Student: The target is N-acetylglutamate synthase from Actinomycetes.

Target sequence: MSAAPTSYHGRRFRPVADGTGEHTRTVHYFQDGDLLWGEFTGGHARRGTLAGRCRPDGSLDFAYCMVLDDGRIISGQCRSTPQLLPDGRVLLHEVWQRFGEHAASGTSRIEEVPTAAPSDTTPGAHR

Starting nanobody: QVQLVESGGGLVQPGGSLRLSCVASGFTFESDELDSMGWFRQAPGKEREGLSRITLGSSGYTSYSDSVKGRFTISRDNAKNTVYLQMNSLKPEDTAVYYCAREQFLGMASYSYGYWGQGTQVTVSS

Folding the sequences together gives this model.
Amino acid sequence: MSAAPTSYHGRRFRPVADGTGEHTRTVHYFQDGDLLWGEFTGGHARRGTLAGRCRPDGSLDFAYCMVLDDGRIISGQCRSTPQLLPDGRVLLHEVWQRFGEHAASGTSRIEEVPTAAPSDTTPGAHR
Amino acid sequence: QVQLVESGGGLVQPGGSLRLSCVASGFTFESDELDSMGWFRQAPGKEREGLSRITLGSSGYTSYSDSVKGRFTISRDNAKNTVYLQMNSLKPEDTAVYYCAREQFLGMASYSYGYWGQGTQVTVSS
Repeated sequence: MSAAPTSYHGRRFRPVADGTGEHTRTVHYFQDGDLLWGEFTGGHARRGTLAGRCRPDGSLDFAYCMVLDDGRIISGQCRSTPQLLPDGRVLLHEVWQRFGEHAASGTSRIEEVPTAAPSDTTPGAHR
Repeated sequence: QVQLVESGGGLVQPGGSLRLSCVASGFTFESDELDSMGWFRQAPGKEREGLSRITLGSSGYTSYSDSVKGRFTISRDNAKNTVYLQMNSLKPEDTAVYYCAREQFLGMASYSYGYWGQGTQVTVSS
């Protein structure tokens, strides 16, 4: 039996921050079996994408690339370790490495964004 | 140890100008070309608002919020380890405490503002 989490499909993550990012800087993960992929925007990225895998223990290993607001192209890899929060959301501890001209490495954390409740039939709901 | 110290605030009439400075210590502006320095403000009873940022290293890419674009200019002097905010055409609604912060660019477009100054008061009043 695999440890939780067992799927990242359709789940969104944002950087851990001191305040609330209203939105926009999210990573959307998708998963089929051990195959992981995703997309992200915001955080100075006009567009980003990633592909890799999810291990049985819920850890992630993937490569990414993105185009920044200033036109630079960044690629790298990331290894993530999950931590289940008391409310059932996932906190990901990332170890990342950028390649090429902007080579660097470090760590970061991103947290799951709560799934928005279905409310598109509510008066005033827009978009 | 990273420290950021703002200065240059004060009382100014509407339409006036101020130049804020943020002196950094504990790192240089050449250390990571994807990191940025940013200016923020917080008025009483409002949430902190991001105003502008400038990338470190040789890039010097700048961006501005709509609320200050065209009136405020961010710049930096690497030799002095200092970031500036030139504020022109000031309005009463610009009254706030102004902060500088270091933004660390992380993987996958993540970032954090882990280092903040103590702030400098700007008051725009006739």

Tutor: All structures and binding effects here are predictions, and experiments might show otherwise.

Student: Numbering sequentially along each chain, what does D32E+A109Q do? The binder's Asp32 in CDR1 has no stable contact, and Ala109 in CDR3 grazes target Gly42 and Gly43.

Tutor: It is predicted to be neutral, so the starting design remains the template. Glu32 finds no partner. Gln109 packs against target Pro15, Ser108 and Ile110 and hydrogen-bonds to Glu94, Ser108 and the Arg109 backbone. The pose shifts, however, and packing lost elsewhere may offset these gains.

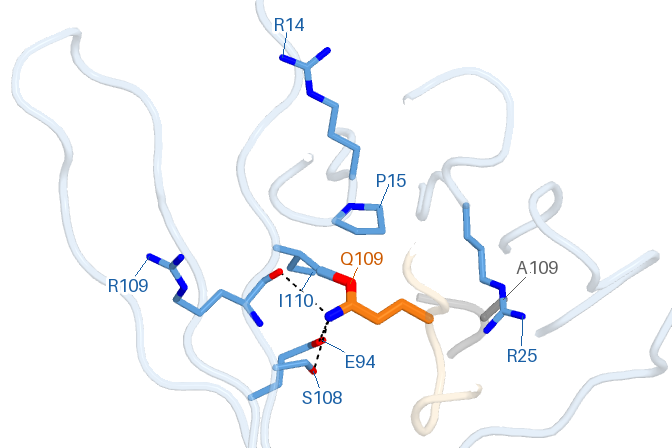
A109Q, with the old side chain gray and the new orange, near target Pro15, Glu94 and Ser108 in blue. Here and below, any dashes link polar atoms that lie close in one sampled model; only those that persist from model to model count as bonds in the text.

Student: And G107Y+Y111D? In CDR3, Gly107 brushes target Tyr64 and Trp96, while Tyr111 rests on target Gly43.

Tutor: Predicted affinity is lower, and no reliable pose emerges. Tyrosine may be too bulky at 107, though either substitution could be responsible.

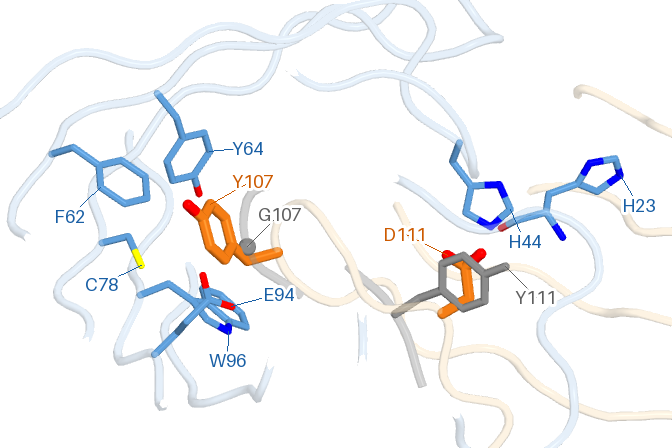
G107Y+Y111D with target His44, Tyr64 and Trp96.

Student: What about E103L+M108R in the same loop? Glu103 hydrogen-bonds to target His44, and Met108 sits among target Val27, Phe40, Phe62 and Tyr64.

Tutor: The pair is predicted to be deleterious. The new contacts are uncertain, but leucine cannot make that hydrogen bond, and burying arginine's charge in a hydrophobic pocket is probably costly.

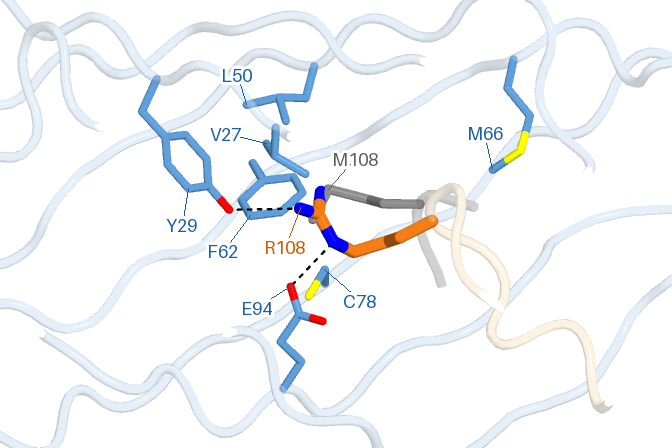
M108R with target Val27, Leu50 and Phe62.

Student: How does F105Y+Y111E fare? Phe105 in CDR3 lies against target His44, Met66 and Leu68, and Tyr111 against target Gly43.

Tutor: Predicted affinity is much lower. Without a trustworthy pose, I can only suggest that the added hydroxyl suits that largely nonpolar patch poorly, or that an acid is unwelcome at 111.

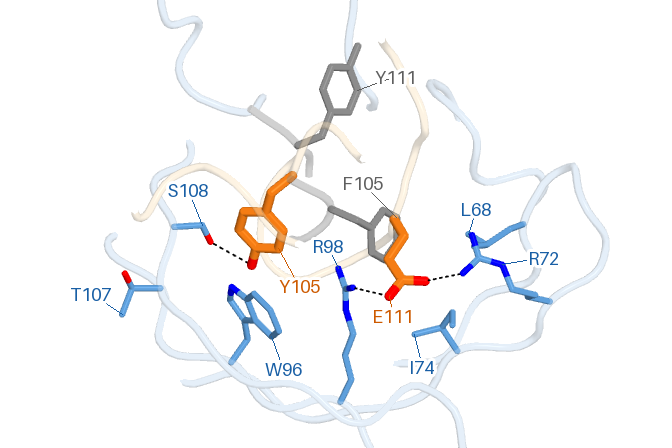
F105Y+Y111E with target Leu68, Ile74 and Trp96.

Student: In CDR2, Thr55 skims target Arg72, and Ser59 skims target Asp70 and Arg72. What happens with T55S+S59R?

Tutor: This mutant is predicted to be harmless but no improvement, so the template stands. Neither new residue holds a contact, suggesting that both positions are peripheral.

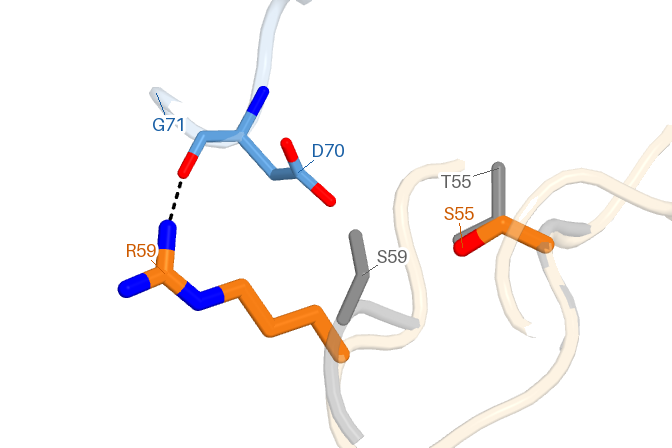
T55S+S59R near target Asp70 and Gly71, with the old binder overlaid on the new pose.

Student: Tyr61, also in CDR2, leans on target Asp69 and Asp70. What does Y61N do?

Tutor: It is predicted to be harmful, and the binder's placement becomes uncertain. The smaller asparagine probably cannot replace the broad surface that the ring lays against this target loop.

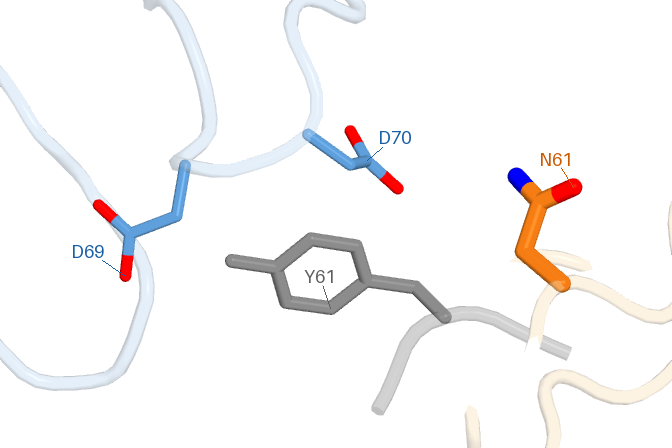
Y61N with target Asp69 and Asp70.

Student: And R53T+F105I+L106F? Arg53 in CDR2 hydrogen-bonds to target His44, Phe105 covers target His44, Met66 and Leu68, and Leu106 meets target Trp96 and Ser108.

Tutor: Predicted affinity is far lower, with no dependable pose. Two partners of target His44 change while position 106 grows bulkier, so the blame cannot be assigned.

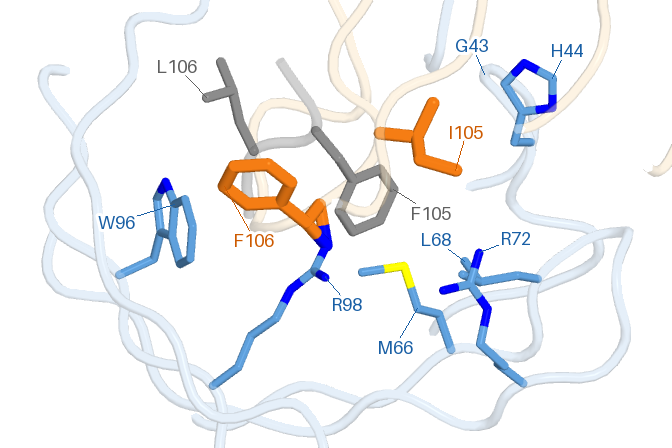
F105I+L106F with target His44, Met66 and Trp96.

Student: What about Y111T alone, replacing the ring that rests on target Gly43?

Tutor: It is predicted to be beneficial and enters the template. Thr111 only grazes target Pro15 and Arg25, but hydrogen bonds appear from binder Ser36 to target His44 and from the binder's Gly107 backbone to target Arg25. Binder Ala109 also reaches target Ile110. The smaller side chain may let the loop settle closer.

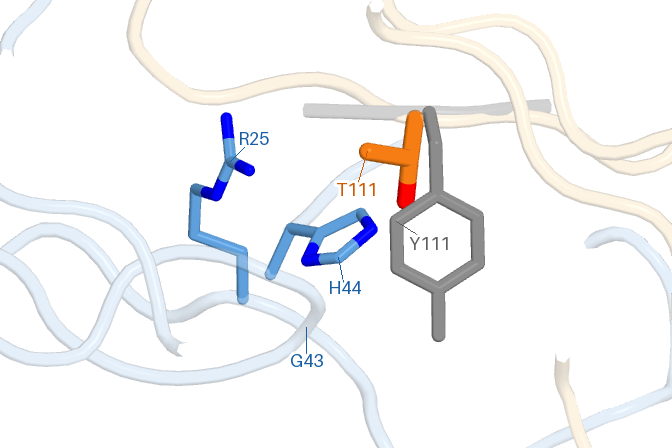
Y111T with target Arg25, Gly43 and His44.

Student: With the binder's Gly107 backbone now bonded to target Arg25, what does G107P do?

Tutor: Proline is predicted to be strongly deleterious. No pose is convincing, but its ring may forbid the backbone shape needed here. Both replacements tried at 107 are consistent with a need for glycine's small size and flexibility.

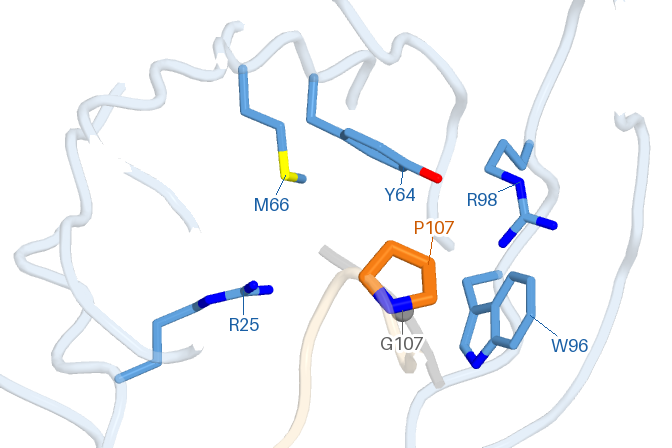
G107P with target Arg25, Tyr64 and Trp96.

Student: How about R53Q+T111D? Binder Arg53 now touches target His44, hydrogen-bonds to the Gly43 backbone and forms a salt bridge with Asp69. Thr111 brushes target Pro15 and Arg25.

Tutor: The mutant's predicted affinity is much lower, and its pose is unresolved. Neutral glutamine cannot keep the salt bridge. Every mutant with an acid at 111 also fares poorly, though always alongside another substitution.

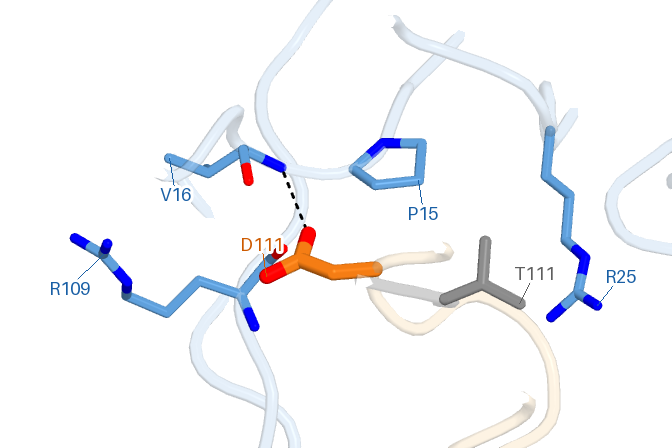
T111D with target Pro15 and Arg25.

Student: And F105Q+L106G? Binder Phe105 contacts target Arg25, His44, Met66, Leu68 and Arg98, while Leu106 lies on target Trp96 and Ser108.

Tutor: Together they are predicted to be harmful. In a shifted pose, Gln105 hydrogen-bonds to target Arg25 and the Gly43 backbone, while Gly106 hardly reaches target Tyr64 and Trp96. The new polar bonds apparently do not repay the lost hydrophobic packing.

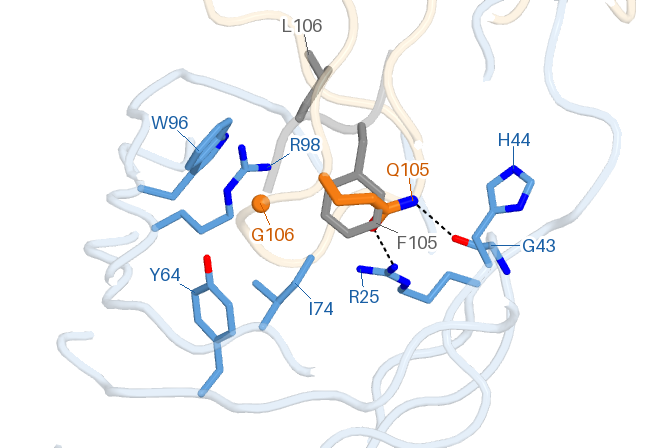
F105Q+L106G with target Arg25, Gly43 and Trp96.

Student: What of F29L+A109V? Phe29 in CDR1 has no lasting contact, and Ala109 touches target Ile110.

Tutor: Predicted affinity is higher, and both substitutions join the template. Leu29 makes no stable contact either, whereas Val109 fits against target Pro15, Arg25 and Phe40, with a backbone hydrogen bond to Arg25. Valine's extra nonpolar surface is the likelier cause, although it is not tested alone.

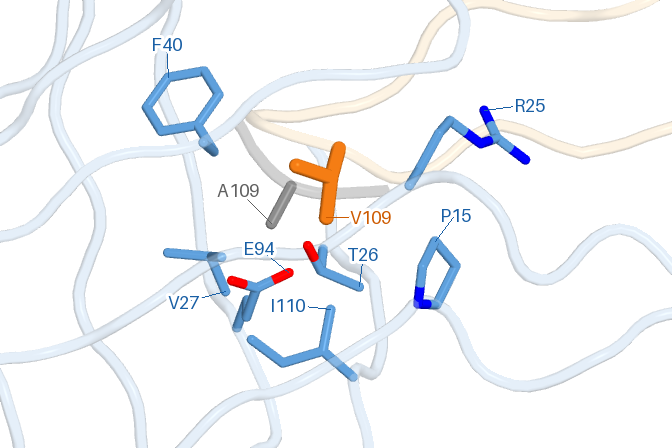
A109V with target Pro15, Arg25 and Phe40.

Student: How does D32M+L106G compare? Binder Asp32 sits near the like-charged target Glu101. Leu106 packs against target Trp96, and its backbone bonds to target Arg98.

Tutor: It is predicted to be very harmful. Met32 has no steady partner, and Gly106 keeps the backbone bond but loses the packing. Any relief from charge repulsion seems outweighed, and both mutants containing Gly106 point to the value of leucine's side chain.

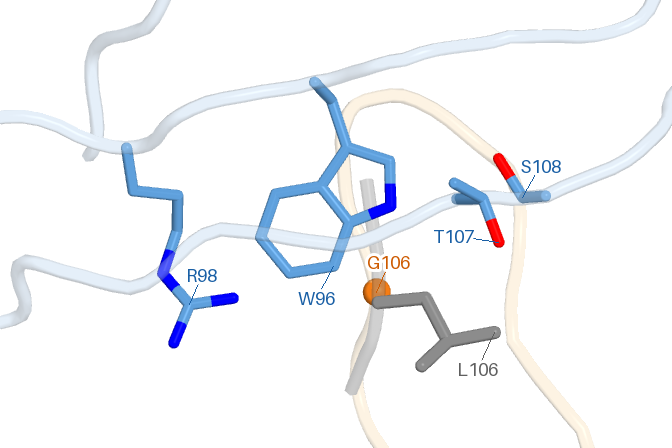
L106G with target Trp96 and Arg98.

Student: What happens with F105P+V109I? Phe105 lies against target His44, Met66, Leu68 and Arg98, and Val109 against target Pro15, Arg25 and Phe40.

Tutor: This pair is predicted to be helpful and is carried forward. Pro105 only skims target Trp96 and Arg98, but Ile109 keeps valine's contacts and adds target Arg14, Thr26, Val27 and Ile110. That wider packing may compensate for the missing aromatic ring, or proline may stiffen the loop in a useful shape.

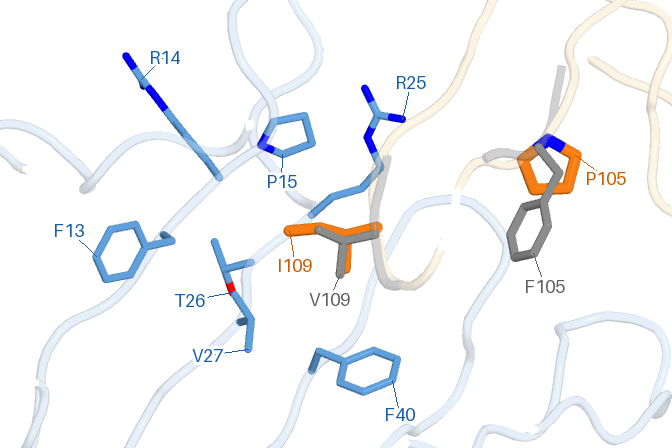
F105P+V109I with target Pro15, Val27 and Phe40.

Student: And E33D+G57S+I109V? Glu33 in CDR1 bonds through its backbone to target Arg72, Gly57 in CDR2 has no stable contact, and Ile109 has that wide footprint.

Tutor: Predicted affinity is higher, making this the template. Asp33 keeps the backbone bond, Ser57 grazes target Asp70 and Arg72, and Val109 meets target Pro15, Val27 and Phe40. Binder Leu34 gains target Leu68, while Pro105 gains target His44 and a backbone bond to Arg98. The substituted residues' own contacts do not explain the gain, which may come from these adjustments elsewhere.

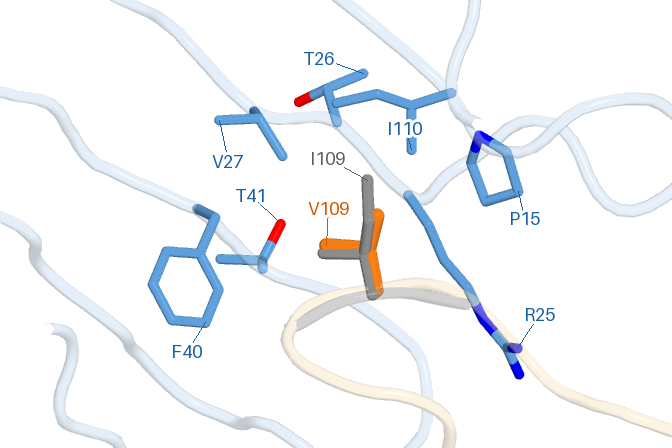
I109V with target Pro15, Val27 and Phe40.

Student: Leu34 in CDR1 nestles among target Leu68, Ile74, Arg98 and His102. What does L34D do?

Tutor: It is predicted to be severely deleterious, leaving no credible pose. Despite the nearby arginine, aspartate probably pays heavily for shedding water beside nonpolar side chains, and it cannot match leucine's packing.

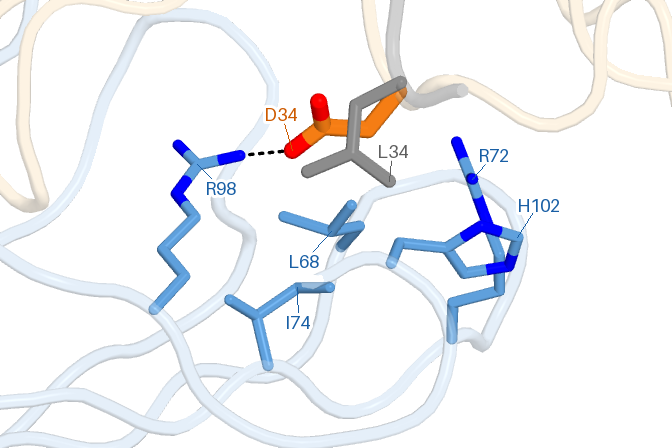
L34D with target Leu68, Ile74, Arg98 and His102.

Student: Which design is best overall?

Tutor: The current template, carrying F29L+E33D+G57S+F105P+A109V+Y111T. Its predicted affinity is much higher than the starting design's, and its interface is modelled with confidence.

Final sequence: QVQLVESGGGLVQPGGSLRLSCVASGFTLESDDLDSMGWFRQAPGKEREGLSRITLSSSGYTSYSDSVKGRFTISRDNAKNTVYLQMNSLKPEDTAVYYCAREQPLGMVSTSYGYWGQGTQVTVSS

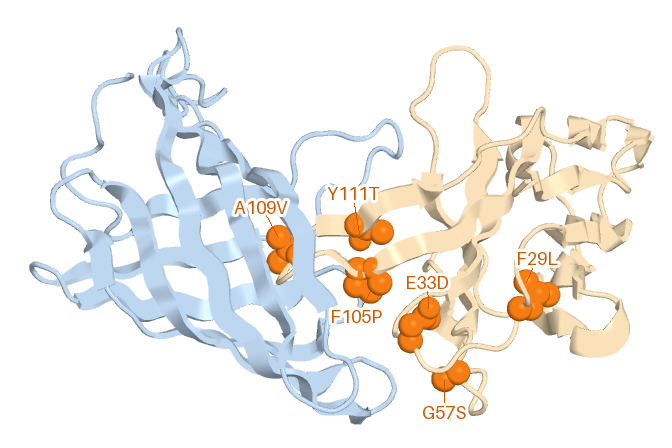
The final complex, with the target pale blue, the binder pale orange and the substituted side chains as orange spheres.

Student: What does this target want from a binder?

Tutor: The predictions favor hydrophobic side chains against the target's strands: binder Leu34 on target Leu68 and Ile74, Leu106 on target Trp96, Met108 in the pocket around target Phe40 and Phe62, and valine or isoleucine at 109 beside target Pro15. Within CDR3, they favor glycine at 107 and threonine over tyrosine at 111, which ends up hydrogen-bonded to target Arg25, and they accommodate proline at 105. In CDR2, they favor keeping Tyr61 against target Asp69 and Asp70, and probably Arg53 against target His44.

They disfavor aspartate at 34, asparagine at 61 and proline at 107. Less certainly, since the evidence comes from combined substitutions, they also argue against removing the side chain at 106, burying a charge at 108 or placing an acid at 111.